Target, a CBS domain-containing protein from Thermoactinomycetaceae: MFIRNCMTPRSQLTTVPVDATIQETLDLLEEQGLESAPVVDGQGRLAGVTGYKSIFQSLLHQKGWESSFRTQPITPAVEPIQSLHLDSDFEETLPLVIRHPFVPIVDKKDSTLAGIVKISDIESAMAIAMGYGVKGIRILLGVVTDSPYTLEHLLEALKPYQVNIISVTTFDAGEAAARRILLKLAPTPKVKAIREKLNRRGFRTLSVKQT

Starting design, a 64-residue minibinder: DVLEILEKLKKKFKELIKSGSGNSDDFSKLIKLLFQFLRKSPNFDEKVRKEFQELAKLIEEFFQ

Backbone model:
Amino acid sequence: MFIRNCMTPRSQLTTVPVDATIQETLDLLEEQGLESAPVVDGQGRLAGVTGYKSIFQSLLHQKGWESSFRTQPITPAVEPIQSLHLDSDFEETLPLVIRHPFVPIVDKKDSTLAGIVKISDIESAMAIAMGYGVKGIRILLGVVTDSPYTLEHLLEALKPYQVNIISVTTFDAGEAAARRILLKLAPTPKVKAIREKLNRRGFRTLSVKQT
Amino acid sequence: DVLEILEKLKKKFKELIKSGSGNSDDFSKLIKLLFQFLRKSPNFDEKVRKEFQELAKLIEEFFQ
Repeated sequence: MFIRNCMTPRSQLTTVPVDATIQETLDLLEEQGLESAPVVDGQGRLAGVTGYKSIFQSLLHQKGWESSFRTQPITPAVEPIQSLHLDSDFEETLPLVIRHPFVPIVDKKDSTLAGIVKISDIESAMAIAMGYGVKGIRILLGVVTDSPYTLEHLLEALKPYQVNIISVTTFDAGEAAARRILLKLAPTPKVKAIREKLNRRGFRTLSVKQT
Repeated sequence: DVLEILEKLKKKFKELIKSGSGNSDDFSKLIKLLFQFLRKSPNFDEKVRKEFQELAKLIEEFFQ
């Protein structure tokens, strides 16, 4: 799964110019309903992130800041944020969104902001990959003999039933080093026959659920 | 009216600090309210300034 296909692109983002004032930044955050936003320079390069918390923290030690903050530059309130690039693996976003609600995506060559990956982008990408909201039959399989041809054997066993595969995921389960396959099929009246065929081919059915 | 708003904000910050249950999101929302207040009330008399400075000091201690 590629980040470029799942991200919110630069053209749809609200960004803060690095030469903005604090007042301009607060106005933008309020207008857009944002808690924070990426900061970019005049060349579109990612400078960091800013928001209500970092703005307040940048002002705390100034005498009379409550009267003077509006015309001050945003620069002291810009915090570094770890970014990824367009060719990064999508999974690398998962640990990063724990600390910030988005991950900046930059072009590797010049650090220009290409987009962000939000938590909602991650949720949408995962839902699509798993076939969320698509009617079908979910089957959890245990693999009796694991081999490099396991998926070929699964597909070969399914072929006579002419059923579309909505999703397939392989993973190692639990404490035992046991391979599992989570399979989602389009609706079919042939579920019983399919299960029997898969069992003969070395795929033990662990659960079956209509969705 | 202004002093009462500041006192309520100060109480909310104190509650979050003492409970130990406040998260970054809760404090960020209160800081947002503080800036919304400052933007609507650009000039403070001496009493209001003192109350505001106490609130800012309280928040500063938490972020240490």

The site is a largely helical face of the target, with a hydrophobic patch formed by Leu26, Tyr52, Ile55, Phe56, Leu59, Trp65 and Phe69. Around it lie the target's acidic Asp27, Glu30, Glu35 and Glu66 and its basic Lys53 and Arg70. The binder meets this face with its second and third helices and the loop between them.

All structures and outcomes here come from a prediction model rather than measurement, and real binding may differ. Each mutant is compared with the template, the best design so far. Mutations always refer to the binder.

## Mutant 1: K32F+F63Y

K32F+F63Y ranks worse than the starting design. In the template, Lys32 on helix 2 forms a salt bridge with target Glu35 and rests against Tyr52, while Phe63 on helix 3 lies over target Lys53, Phe56 and Gln57. The mutant cannot be placed reliably, so its contacts are unknown. Losing the charge at 32 or adding a hydroxyl at 63 could each be responsible.

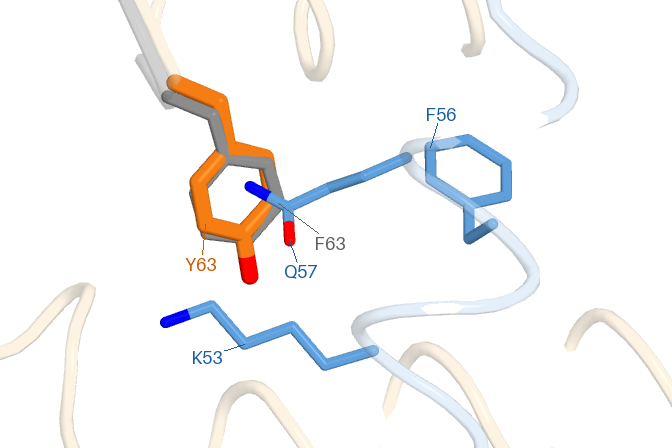
F63Y beside target Lys53, Phe56 and Gln57, with the old side chain gray, the new one orange and the target's residues blue. Dashes in these pictures mark polar contacts in a single prediction; some don't hold up in repeat predictions, and the text doesn't count them.

## Mutant 2: N23D+K32R

N23D+K32R leaves the ranking about the same, and the template stays. Loop position 23 has no lasting contact with the target as either Asn or Asp. Arg32 keeps both the salt bridge to target Glu35 and the contact with Tyr52, as suits another long, positive side chain.

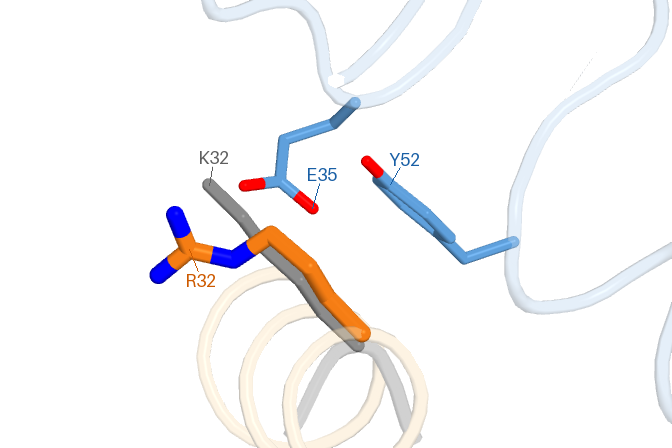
K32R with target Glu35 and Tyr52.

## Mutant 3: F35L+R39H

F35L+R39H is predicted to bind worse. The template's Phe35, on helix 2, sits in the middle of the target's hydrophobic patch. A turn further along, Arg39 touches target Leu26 and pairs with Asp27 and Glu30. No dependable complex emerges for the mutant, but Leu probably fills the patch less well, and a short, mostly neutral His is unlikely to keep those salt bridges.

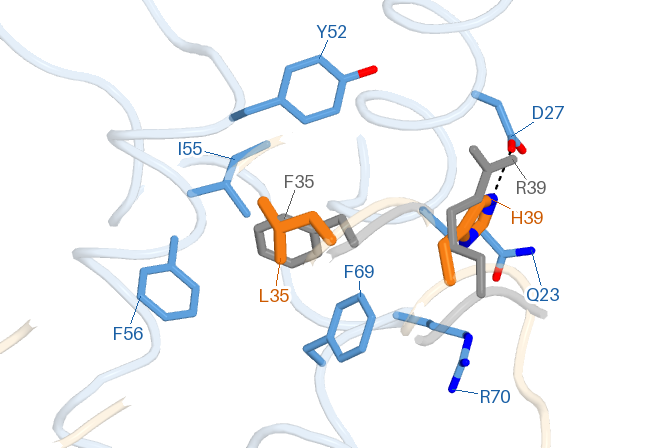
F35L+R39H amid target Gln23, Asp27, Tyr52, Ile55, Phe56, Phe69 and Arg70.

## Mutant 4: R39E+E60M

R39E+E60M comes out far behind in the prediction, with its position on the target uncertain. Glu39 would bring a negative charge toward target Asp27 and Glu30, plausibly turning attraction into repulsion. On helix 3, the template's Glu60 touches target Leu60 and hydrogen-bonds to His61, a bond Met is poorly suited to make.

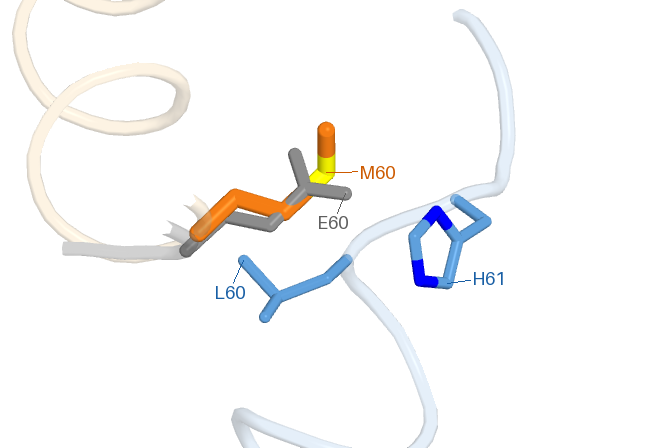
E60M near target Leu60 and His61, with the mutant laid onto the template's pose.

## Mutant 5: S28D+Q36P

S28D+Q36P is expected to hurt. Both positions are on helix 2, where Ser28 only grazes target Glu35 and Gln36 only grazes Glu30. The mutant has no well-defined placement, so explanations are tentative: Asp28 would put one acid near another, and Pro36 could distort the helix right beside Phe35.

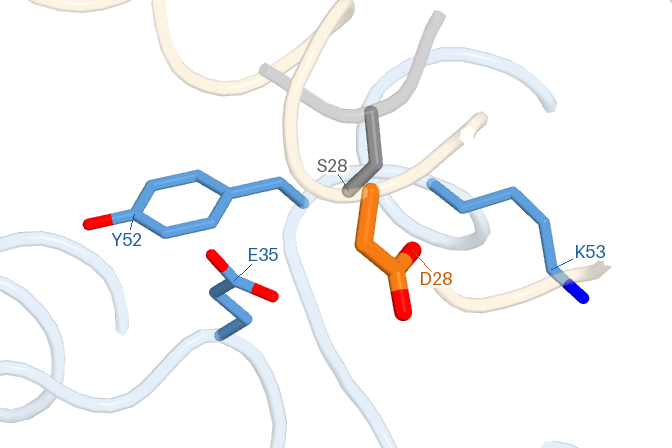
S28D near target Glu35, Tyr52 and Lys53.

## Mutant 6: F44N+Q53S

F44N+Q53S is expected to be a much weaker binder. In the template, Phe44 in the loop leans on target Glu66, which Gln53 on helix 3 just brushes. The model cannot settle on a complex for the mutant. Both replacements are smaller, and losing the ring may remove support for the loop as well as contact surface.

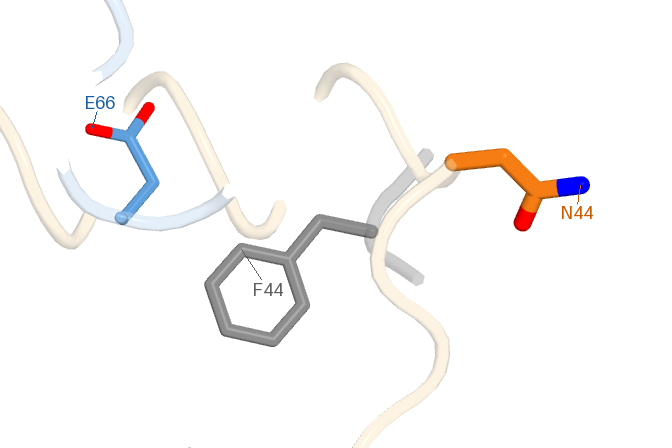
F44N beside target Glu66, with the mutant superimposed on the template's pose.

## Mutant 7: L34N+F35I

L34N+F35I ranks far worse, and how it would sit on the target is unclear. The template's Leu34 lies against target Phe56, next to Phe35 in the patch. Asn brings a polar amide to this oily surface, and the short, branched Ile lacks the reach of a ring. Either could weaken the centre of the interface.

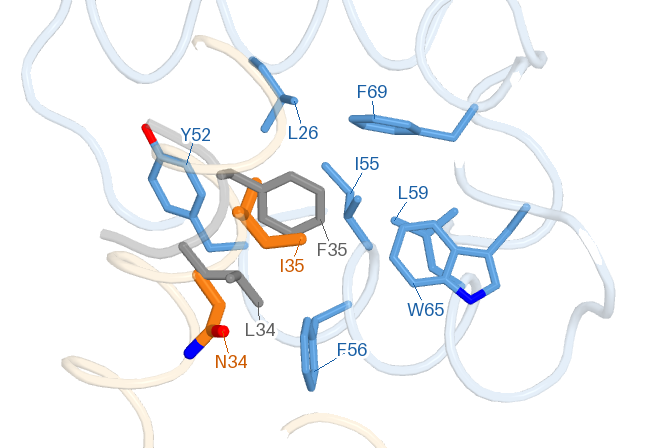
L34N+F35I with target Leu26, Tyr52, Ile55, Phe56, Leu59, Trp65 and Phe69.

## Mutant 8: S24Y+K32H+F35M

S24Y+K32H+F35M falls far behind in the prediction. Along helix 2, it puts a bulky ring where Ser24 skims target Lys53, removes the Lys that pairs with target Glu35, and takes the ring of Phe35 out of the patch. Without a trustworthy complex, the loss cannot be assigned to any one change.

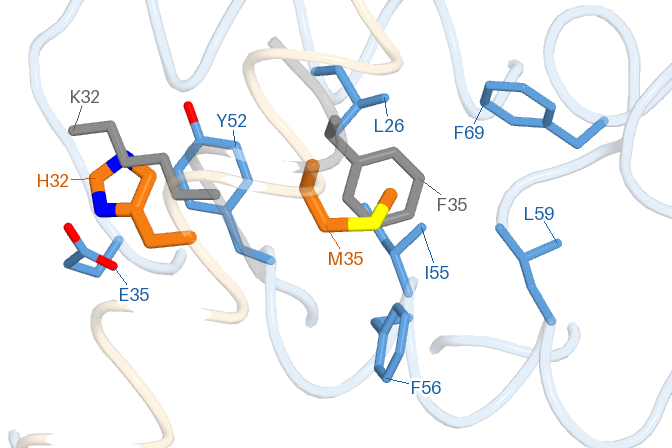
K32H+F35M among target Leu26, Glu35, Tyr52, Ile55, Phe56, Leu59 and Phe69.

## Mutant 9: F35M+L38M

With F35M+L38M, predicted binding is essentially unchanged, so the starting design remains the template. Met35 holds target Leu26, Tyr52 and Phe56 but loses Ile55, Leu59, Trp65 and Phe69. Met38, also on helix 2, keeps Leu38's contacts with target Trp65 and Phe69 and its backbone hydrogen bond to Arg70, and adds Glu66.

Binder Lys40 also gains a salt bridge to target Glu30, while Ile31 and Phe63 lose some packing. The gains may offset the losses. Met is evidently tolerable at 35 in this setting, so it need not be what hurt mutant 8.

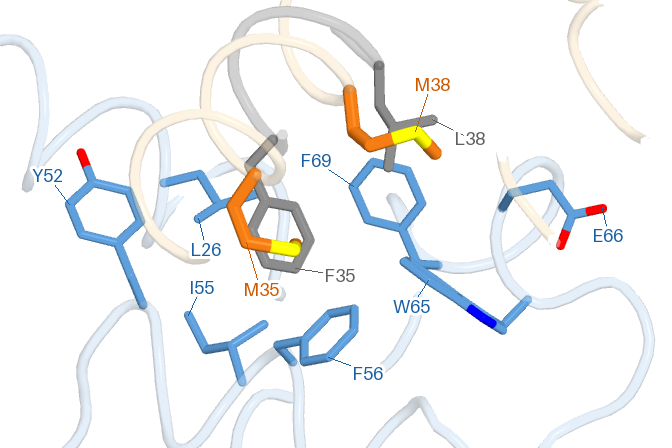
F35M+L38M against target Leu26, Tyr52, Ile55, Phe56, Trp65, Glu66 and Phe69.

## Mutant 10: S28T+K32R+R39L

S28T+K32R+R39L is predicted to bind better and becomes the template. Thr28 presses against target Glu35 and Tyr52, where Ser made only glancing contact. Arg32 stays on target Tyr52, but its salt bridge now goes to Glu30. Leu39 gives up the old salt bridges to target Asp27 and Glu30, keeps Leu26, and reaches Gln23 and Phe69. Binder Gln36 and Arg49 gain hydrogen bonds to target Glu30 and Ser67, respectively.

Position 39 therefore does not need a positive charge here. Leu may extend the hydrophobic contact in a way His and Glu could not, while Arg32 takes over Glu30, though the mutations' separate effects are unknown.

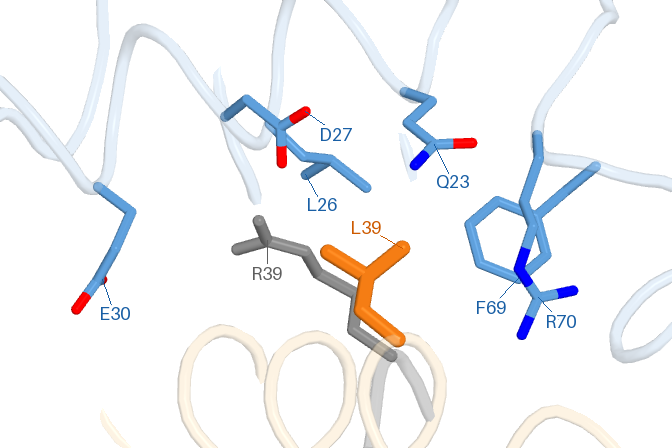
R39L with target Gln23, Leu26, Asp27, Glu30, Phe69 and Arg70.

## Mutant 11: Q36M+F63M

Q36M+F63M comes out far ahead in the prediction, and both mutations are carried forward. Met36 still lies against target Glu30, without Gln's hydrogen bond. Met63 meets target Lys53, Phe56 and Gln57, just as Phe did. Binder Phe35 picks up contact with target Tyr52, while Leu39 loses Gln23 and Glu60 no longer rests against His61.

These contacts do not explain so large a gain. Flexible Met side chains may simply fit these edges of the site more comfortably.

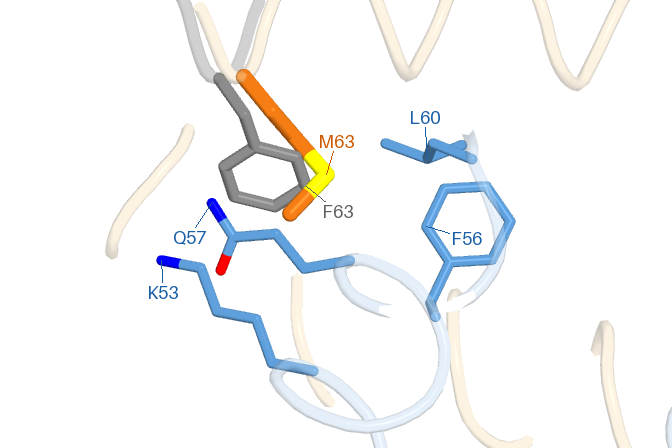
F63M beside target Lys53, Phe56, Gln57 and Leu60.

## Mutant 12: I5E+F44Y

I5E+F44Y ranks worse than the new template. Position 5, on helix 1, makes no regular contact with the target before or after. Tyr44 loses the contact Phe had with target Glu66, and binder Phe35 slips off target Tyr52. The hydroxyl may shift the loop, or Glu5 may unsettle the binder's own fold.

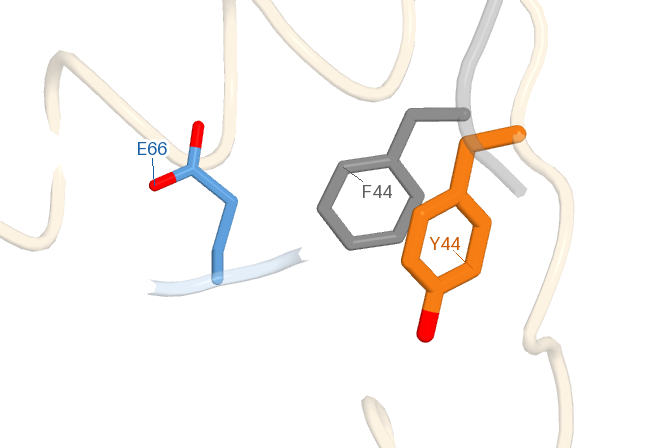
F44Y near target Glu66.

## Mutant 13: L16F+D25K

L16F+D25K is expected to help, and it becomes the template. Position 16 on helix 1 stays off the interface. On helix 2, Asp25 sat close to the like-charged target Glu35, which Lys25 touches only lightly. Binder Phe27 also comes to rest against target Lys53. Relief of repulsion is a reasonable explanation, since no new salt bridge appears, but Phe16 could contribute through the fold.

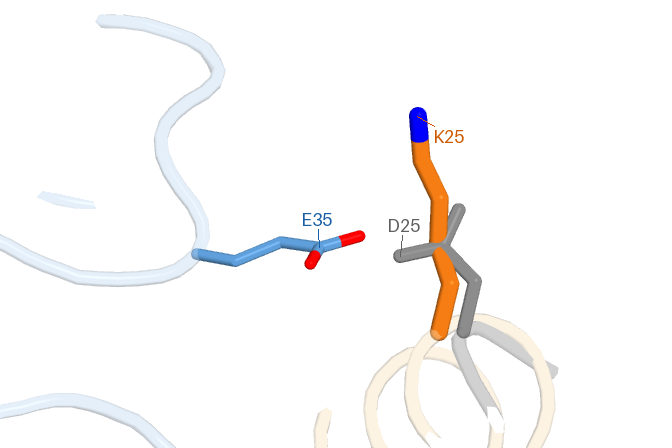
D25K near target Glu35.

## Mutant 14: R32I+F35L

R32I+F35L is predicted to bind much worse, and the model finds no reliable placement for it. Ile32 cannot form Arg's salt bridge with target Glu30, and Leu35 offers the hydrophobic patch less surface than Phe. Both ideas fit mutants 1 and 3, but neither change is tested alone.

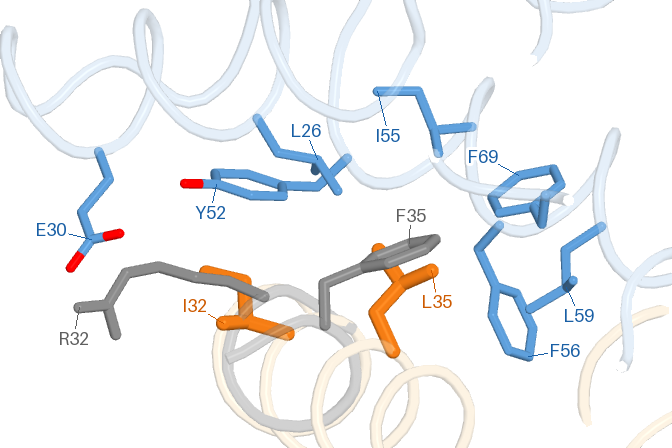
R32I+F35L amid target Leu26, Glu30, Tyr52, Ile55, Phe56, Leu59 and Phe69.

## Mutant 15: F27L+F44Y

F27L+F44Y ranks far worse. On helix 2, Leu27 only brushes target Lys53, which Phe lay firmly against, and Tyr44 again loses target Glu66. New contacts from binder Ile31 to target Lys53 and from Leu38 to Glu66 evidently do not compensate. The repeated loss at 44 casts suspicion on Tyr, though the smaller side chain at 27 may also matter.

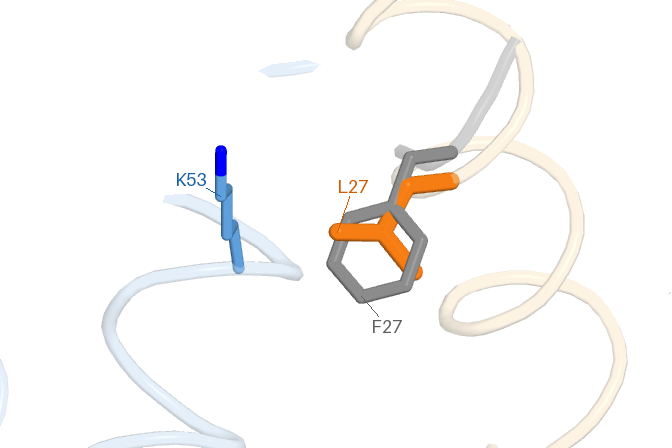
F27L beside target Lys53.

## The resulting design

The best design is mutant 13: DVLEILEKLKKKFKEFIKSGSGNSKDFTKLIRLLFMFLLKSPNFDEKVRKEFQELAKLIEEFMQ

It carries L16F+D25K+S28T+K32R+Q36M+R39L+F63M and ranks far better than the start, with a confidently predicted interface.

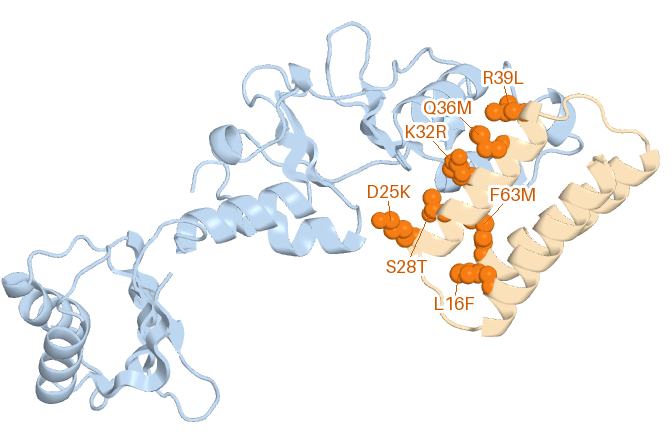
The whole final complex, with the target pale blue, the binder pale orange and side chains that differ from the start as orange spheres.

## What the target wants

The predictions favor a hydrophobic face on binder helix 2, centred on Phe35. Binder Ile31 and Leu34 cover target Phe56, Leu38 covers Trp65 and Phe69 while its backbone bonds to Arg70, and Leu39 reaches Leu26 and Phe69. On helix 3, binder Phe52 meets target Trp65, and Ile59 and Met63 meet Phe56. Met at 35 breaks even only alongside L38M.

At the rim, they favor a long, positive side chain at binder position 32 for target Glu30 or Glu35, with Lys25, Thr28 and Met36 nearby. Binder Phe27 is worth keeping against target Lys53, as are Phe44, Arg49 and Gln53 around target Glu66.

The things to avoid, all inferred from combined mutations, are acids at binder positions 25, 28 and 39, loss of the charge at 32, Leu or Ile at 35, a polar residue at 34, Pro within helix 2, and Asn or Tyr in place of Phe44.